Engineer: A phenylalanine on a loop, right after a strand tyrosine, marks this site on a bacterial DUF5085 domain-containing protein.

The target sequence is MQLDMLVMPNIAKMEFSMDPNYWEEEMLRIKSFFVSKDIYTTGPIIFTKEIIGLDEASFTTYIALNDEIEDIPELNIEFLSSLEVLPTISHKCFDDDDFEQVYLEIQRYAQENNVVLMDKPYYHVVVDYFDGQIYEIHAEVDVDGVDIDE

The starting minibinder is MLKILKYEAESYIQELDGVEMLYIKASLVAEDEEGDLRVAQYEVFEKGDEIIVIASYGSVEKIPVEEFDESELLERIKEDALEYLENN

Computed backbone of the complex, before any changes:
């Protein structure tokens, strides 16, 4: 567990709700859409997730690209020159069943070190590894909250 | 020298806007002399008359579909992945 940062240029930011079980299929569809326009990904996919129903979650997904794009409002795609999340507290896990435990561990670390976390969903960096994935989870630190003693 | 532990590729047919197209995901896993694991991944997309090869480290190659041979590409990807991992 450590202080960290998440910085990536040329980002397609998109928001959608769906059944989490189909998220990977949707990511492939989105990558294929970009490839059809000669736009290619340059790094891991990053997402935030908020459960909103039994088989439904709200995703915000960030995909680093090799070129700038225009916003595509009809697809809820916004171009950002960069995603910059710093400082963060980060921790890794190998299974999405472990997300809740990682959240608690990050929160415990923040409390022990007198660090205030932003009240927002955590960023999940998807890093392929072997036949599986590594999730690198970042909680954004509230630097203004750190300056404010309660 | 890297020791190859695993090289795998999976081929799928996906659909975009009613058009079926090839997708391949390939991964090379190797072990360095210190026992640390090194991974390189590739995604292959069919796009009209071209095959697009995207490496996890950002390299992009385009191959005319008429020159495309899956087995030949997968062998070359394996070699490219090893070269990348040995130099990085």
């Amino acid at each position: 567990m450590q202080l960290d940062m998440l910085v990536m240029p040329n980002i397609a930011k998109m928001e959608f709700s769906m059944d989490p079980n189909y998220w990977e299929e949707e990511m492939l569809r989105i990558k294929s859409f970009f490839v059809s326009k000669d736009i290619y990904t340059t790094g891991p996919i990053i997402f935030t997730k908020e459960i909103i129903g039994l088989d439904e979650a709200s995703f915000t997904t960030y995909i680093a690209l090799n070129d700038e794009i225009e916003d595509i409002p009809e697809l809820n795609i916004e171009f950002l020159s960069s995603l910059e999340v710093l400082p963060t507290i980060s921790h890794k896990c190998f299974d999405d069943d472990d997300f809740e435990q990682v959240y608690l561990e990050i929160q415990r670390y923040a409390q022990e070190n007198n660090v205030v976390l932003m009240d927002k969903p955590y960023y999940h960096v998807v890093v392929d590894y072997f036949d599986g994935q590594i999730y690198e989870i970042h909680a954004e630190v509230d630097v203004d909250g750190v300056d404010i003693d309660e | 020298m890297l020791k190859i532990l695993k090289y795998e590729a999976e081929s799928y047919i996906q659909e975009l806007d009613g058009v079926e197209m090839l997708y391949i995901k390939a991964s090379l896993v190797a072990e360095d002399e210190e026992g640390d694991l090194r991974v390189a991944q590739y995604e292959v997309f069919e796009k009209g008359d071209e095959i697009i090869v995207i490496a996890s480290y950002g390299s992009v190659e385009k191959i005319p579909v008429e020159e495309f041979d899956e087995s030949e590409l997968l062998e070359r990807i394996k070699e490219d992945a090893l070269e990348y991992l040995e130099n990085n």

Analyst: The binder's sheet faces a target helix, a strand and nearby loops. All structures and changes in binding here are computed, and none is confirmed by measurement. Each mutant is compared with the template, the best design so far.

Engineer: What do the binder mutations L16A and K47P do?

Analyst: The modelled interface deteriorates. A16 loses leucine's contact with target S32. P47 touches target V35 and S36 but cannot keep lysine's salt bridge to D38, and binder F45 leaves target L28. Proline also suits strands poorly, though either mutation could be responsible.

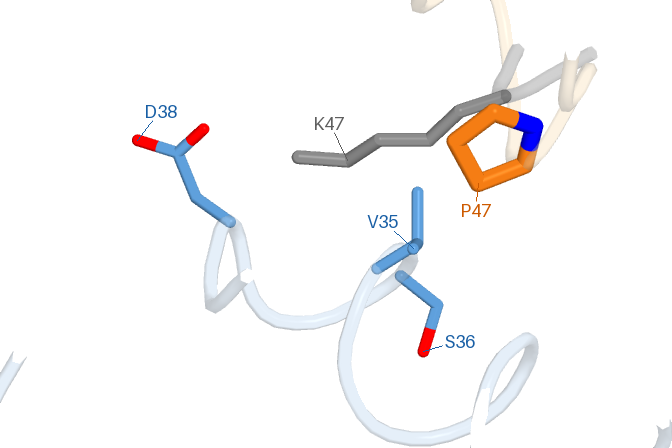
K47P beside target V35, S36 and D38, with the old side chain gray, the new one orange and target residues blue. The close-ups each come from a single predicted structure, whose polar contacts are dashed; the text counts only contacts that most of the models share.

Engineer: What about V29A with Q41N?

Analyst: The predicted effect is positive, and this becomes the template. A29 meets target F130, where valine had no steady contact. N41 still rests against target D128 and adds a hydrogen bond to its backbone. Binder K25 reaches D128, while K6 trades its salt bridge with target D131 for F130, and E8 escapes D131's like charge. Shorter side chains may let the sheet sit closer, but the credit is unresolved.

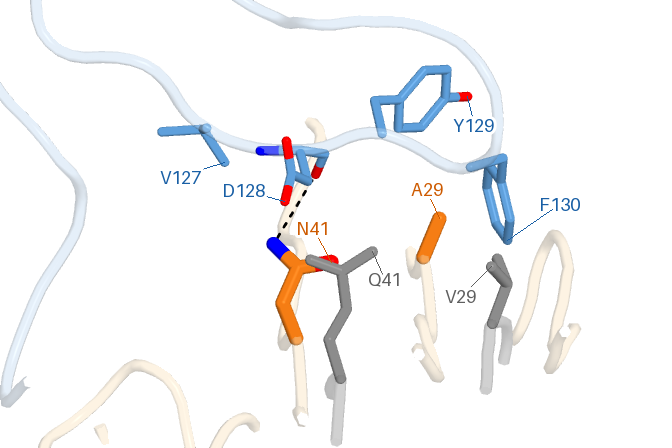
Q41N and V29A with target V127, D128, Y129 and F130.

Engineer: And K25V with E43H, on neighbouring strands?

Analyst: The modelled interface deteriorates sharply, with no reliable placement of the binder. In the template, K25 pairs with target D128 and E43 with target K31. Removing both charges probably costs both salt bridges.

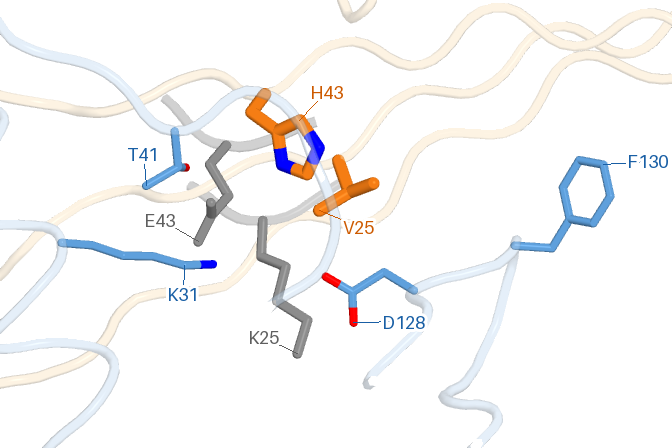
E43H and K25V with target K31, T41, D128 and F130.

Engineer: How does S27I fare, on the second strand?

Analyst: The modelled interface improves, so I27 is carried forward. Serine touched only target F130, whereas isoleucine lies against D128, Y129 and F130, and binder A29 gains Y129. A branched hydrocarbon suits a strand and plausibly fills space beside the two rings.

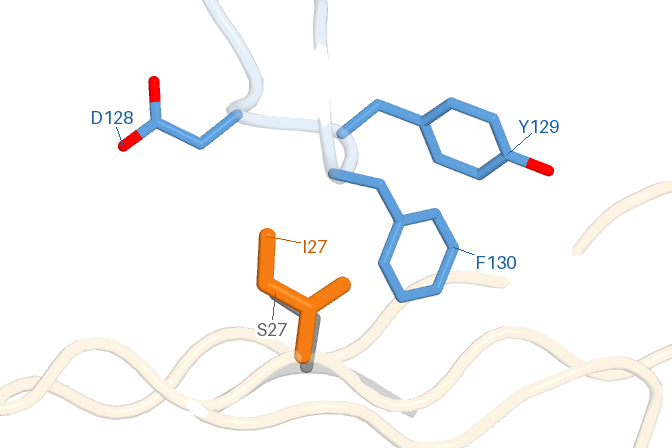
S27I with target D128, Y129 and F130.

Engineer: What happens with A55S and S56N, where the fourth strand enters a loop?

Analyst: The predicted effect is positive, and both join the template. S55 grazes target T41, where alanine had no steady contact. N56 brushes T42 and G43, as serine did, plus P44. Binder G58 gains a backbone-to-backbone hydrogen bond with target T42, so the pair may help by reshaping the loop.

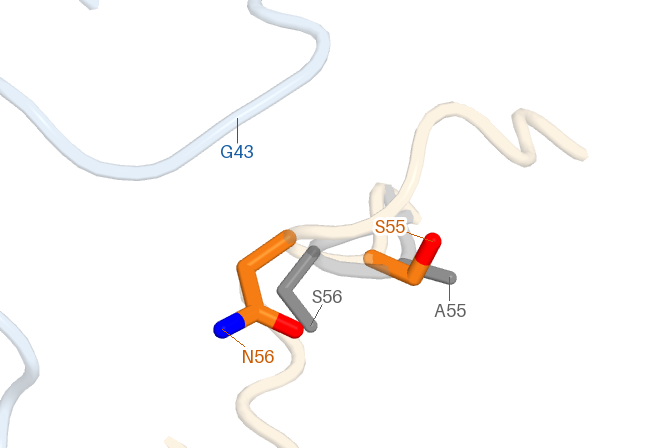
S56N and A55S near target G43.

Engineer: Suppose we take I27L with N41A?

Analyst: The effect is predicted to be strongly negative. L27 keeps target D128 and Y129 but misses F130, and A41 lacks the amide that bonded to D128's backbone. Binder A29, L37 and V39 lose target Y129, F94 and V127 respectively. The whole patch seems to loosen, through either mutation or both.

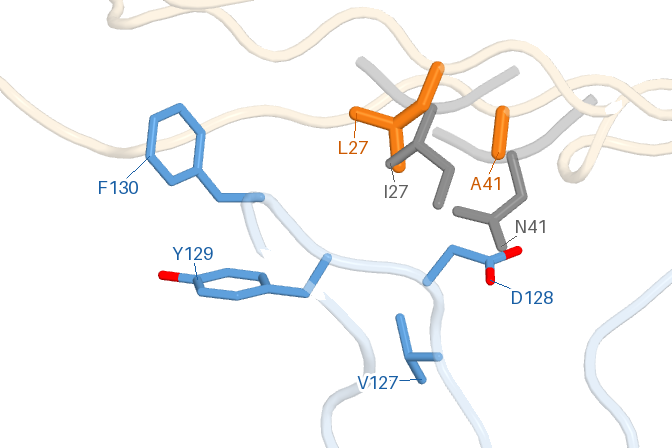
I27L and N41A with target V127, D128, Y129 and F130.

Engineer: And E8A alone, on the first strand?

Analyst: The modelled interface deteriorates severely. Alanine still touches target F130, as glutamate did, but binder A29 loses that ring and V39 loses Y129, while L37 picks up I134. Glutamate may help hold this region in position, though the contacts don't fully explain so large a loss.

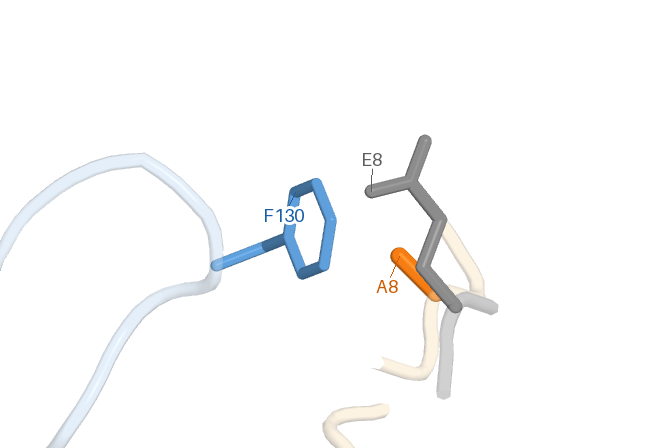
E8A beside target F130.

Engineer: What comes of E43D with E75D?

Analyst: The modelled interface is about unchanged, so the template stays. D43 keeps the salt bridge to target K31, although it packs less against it and approaches the like-charged D128. Position 75, on the binder's helix, has no steady target contact with either acid.

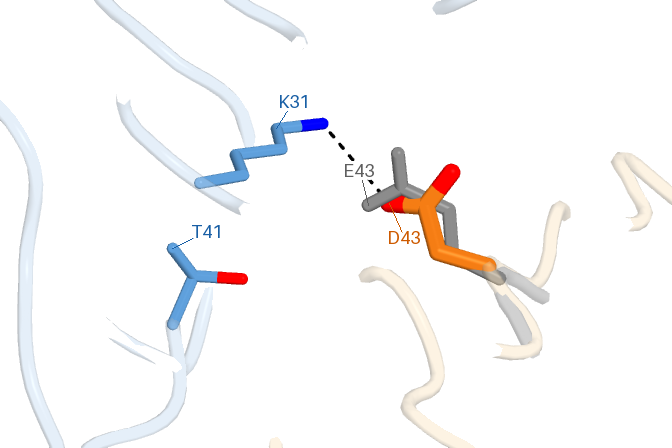
E43D with target K31 and T41.

Engineer: What does K6R do?

Analyst: The predicted effect is neutral, and lysine stays. Both long, positive side chains lie against target F130, so arginine appears to do the same job.

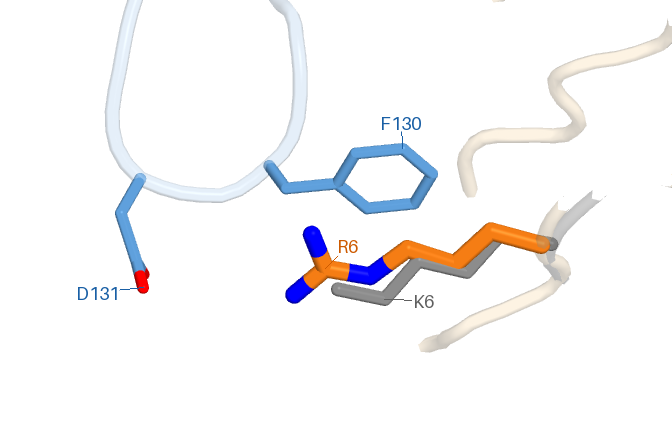
K6R with target F130 and D131.

Engineer: How about I52M and I54V, on the fourth strand?

Analyst: Here the predicted effect is negative. Both isoleucines rested on target Y40. V54 still does, but M52 leaves the ring and only skims V35. The hydrogen bonds from binder G58 to target T42 and from K62 to Y40 also disappear. Together, a flexible methionine and a smaller valine probably cradle the tyrosine less well.

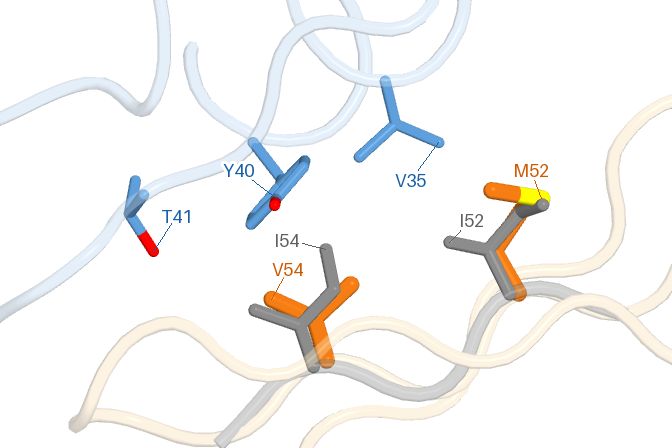
I54V and I52M with target V35, Y40 and T41.

Engineer: And I27Y together with E43R?

Analyst: The modelled interface deteriorates drastically, leaving no trustworthy bound arrangement. Tyrosine may be too bulky for isoleucine's place against target D128, Y129 and F130. Arginine would put a positive charge where glutamate paired with target K31. Either could suffice.

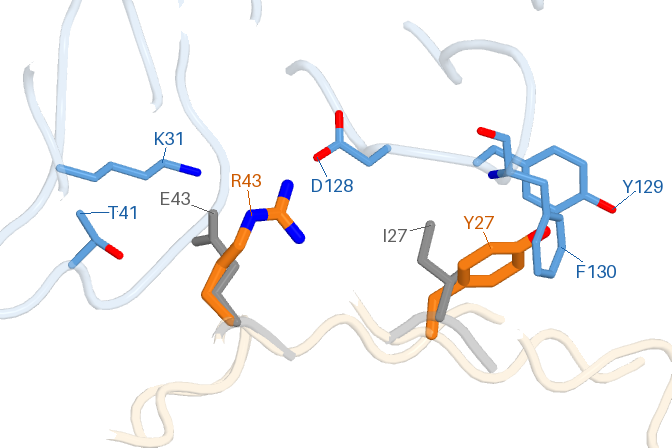
E43R and I27Y, laid onto the earlier design's pose, with target K31, T41, D128, Y129 and F130.

Engineer: What if K6R comes with Q14I?

Analyst: The modelled interface holds level, and neither is kept. R6 stays on target F130 and adds a salt bridge to D131. I14 keeps glutamine's contact with target L28 but loses the hydrogen bond to S32. These changes may offset each other, or both may matter little.

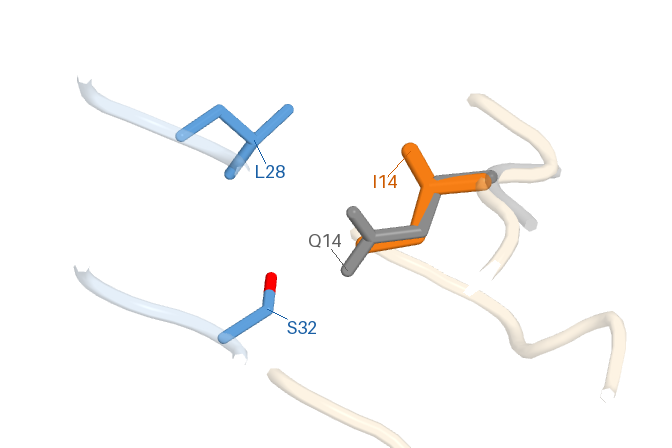
Q14I with target L28 and S32.

Engineer: What about E43I and K47N, on the third strand?

Analyst: The predicted effect is heavily negative, and the binder's position becomes uncertain. Isoleucine cannot replace the salt bridge to target K31. Asparagine is neutral and shorter than K47, which lay along target V35 and S36, bonded to V35's backbone and paired with D38. Again two charge pairs go at once, a likely cause.

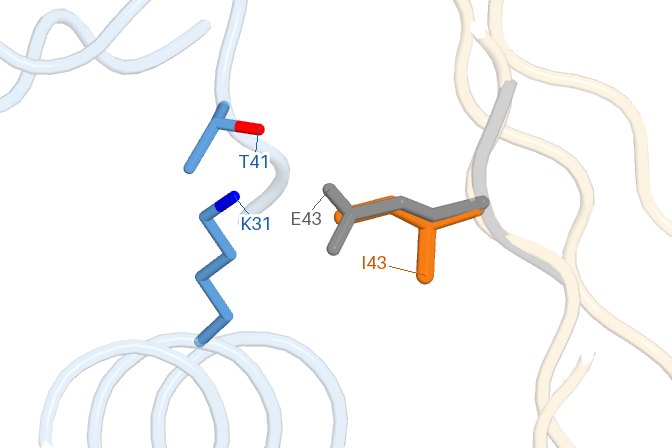
E43I, laid onto the earlier design's pose, with target K31 and T41.

Engineer: How do Q14E and M21G turn out?

Analyst: The predicted effect is about nil, so the template stands. E14 keeps target L28 and loses the bond to S32, while position 21 has no steady target contact before or after. Binder L16 gains target V35, and D17 and K47 make new contacts with S36, without net benefit.

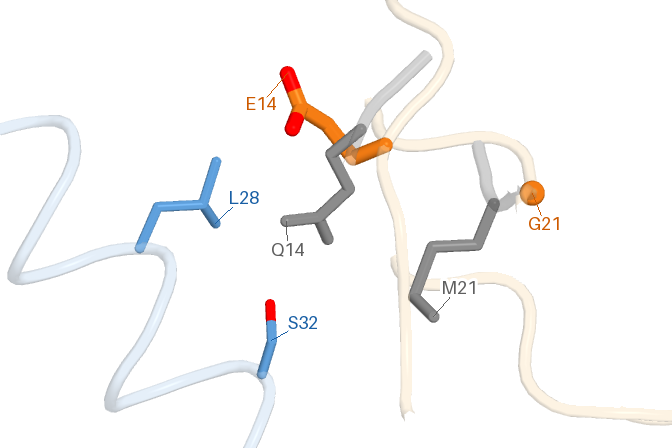
Q14E and M21G with target L28 and S32.

Engineer: And Y12E, on the first strand?

Analyst: The modelled interface shows no real change, and tyrosine is retained. It had no steady target contact, and glutamate merely grazes target L28, suggesting a peripheral position.

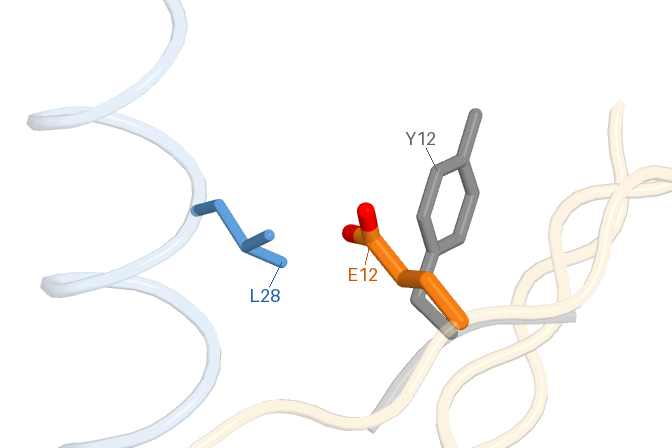
Y12E near target L28.

Engineer: What does E43D do by itself?

Analyst: Its predicted effect is neutral, and E43 stays. Aspartate again pairs with target K31 and sits near D128, while binder E50 no longer lies close to the like-charged target D38. Charge seems to matter more than length at position 43.

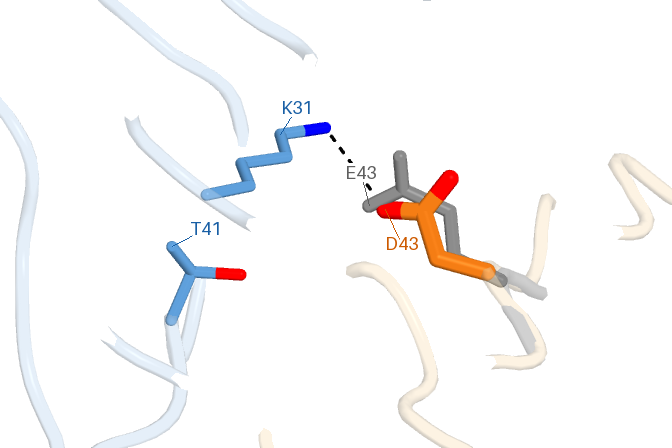
E43D alone with target K31 and T41.

Engineer: And V39N with K47R?

Analyst: The modelled interface deteriorates greatly. R47 reproduces lysine's contacts with target V35, S36 and D38. N39 keeps target Y129 but loses V127, while binder E8 leaves F130 and L37 leaves F94. Gains elsewhere, including binder K6's salt bridge to D131, don't compensate. I suspect the polar asparagine in a hydrophobic patch, but it is not isolated.

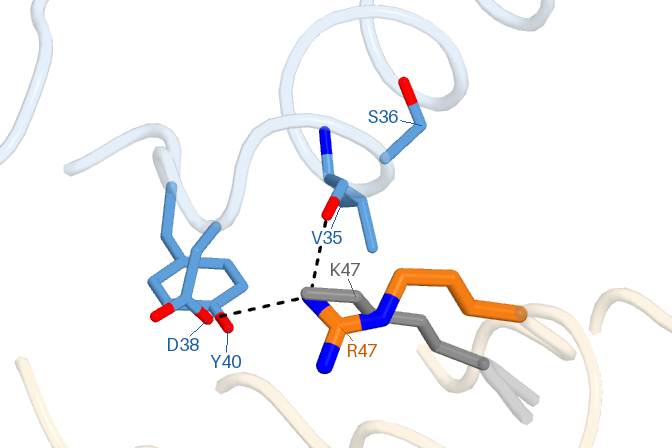
K47R with target V35, S36, D38 and Y40.

Engineer: Which design is best overall?

Analyst: The one carrying S27I, V29A, Q41N, A55S and S56N. Its modelled interface is greatly improved over the start, and is predicted with confidence.

Its sequence is MLKILKYEAESYIQELDGVEMLYIKAILAAEDEEGDLRVANYEVFEKGDEIIVISNYGSVEKIPVEEFDESELLERIKEDALEYLENN

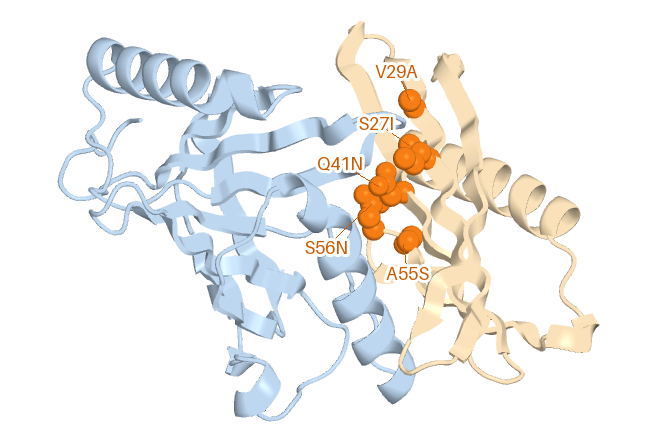
The final complex, target pale blue and binder pale orange, with side chains that differ from the start as orange spheres.

Engineer: So what does this target want from a binder?

Analyst: The predictions favor a close hydrophobic fit around target V127, Y129 and F130, from binder I27, a small A29, L37 and V39, with E8 beside F130 and N41 bonding to D128's backbone. They favor complementary charges: an acid at binder 43 for target K31, and lysines at 25 and 47 for D128 and D38. Binder F45 covers the target helix, I52 and I54 support target Y40, and S55 with N56 accompanies a backbone bond to T42. Binder positions 6, 12 and 14 tolerate the substitutions tried.

The predictions argue against alanine at 8. With less certainty, since these mutations came in pairs, they also disfavor removing those charges, replacing I27 with leucine or tyrosine, losing the amide at 41, making 39 polar or disturbing the isoleucines on Y40.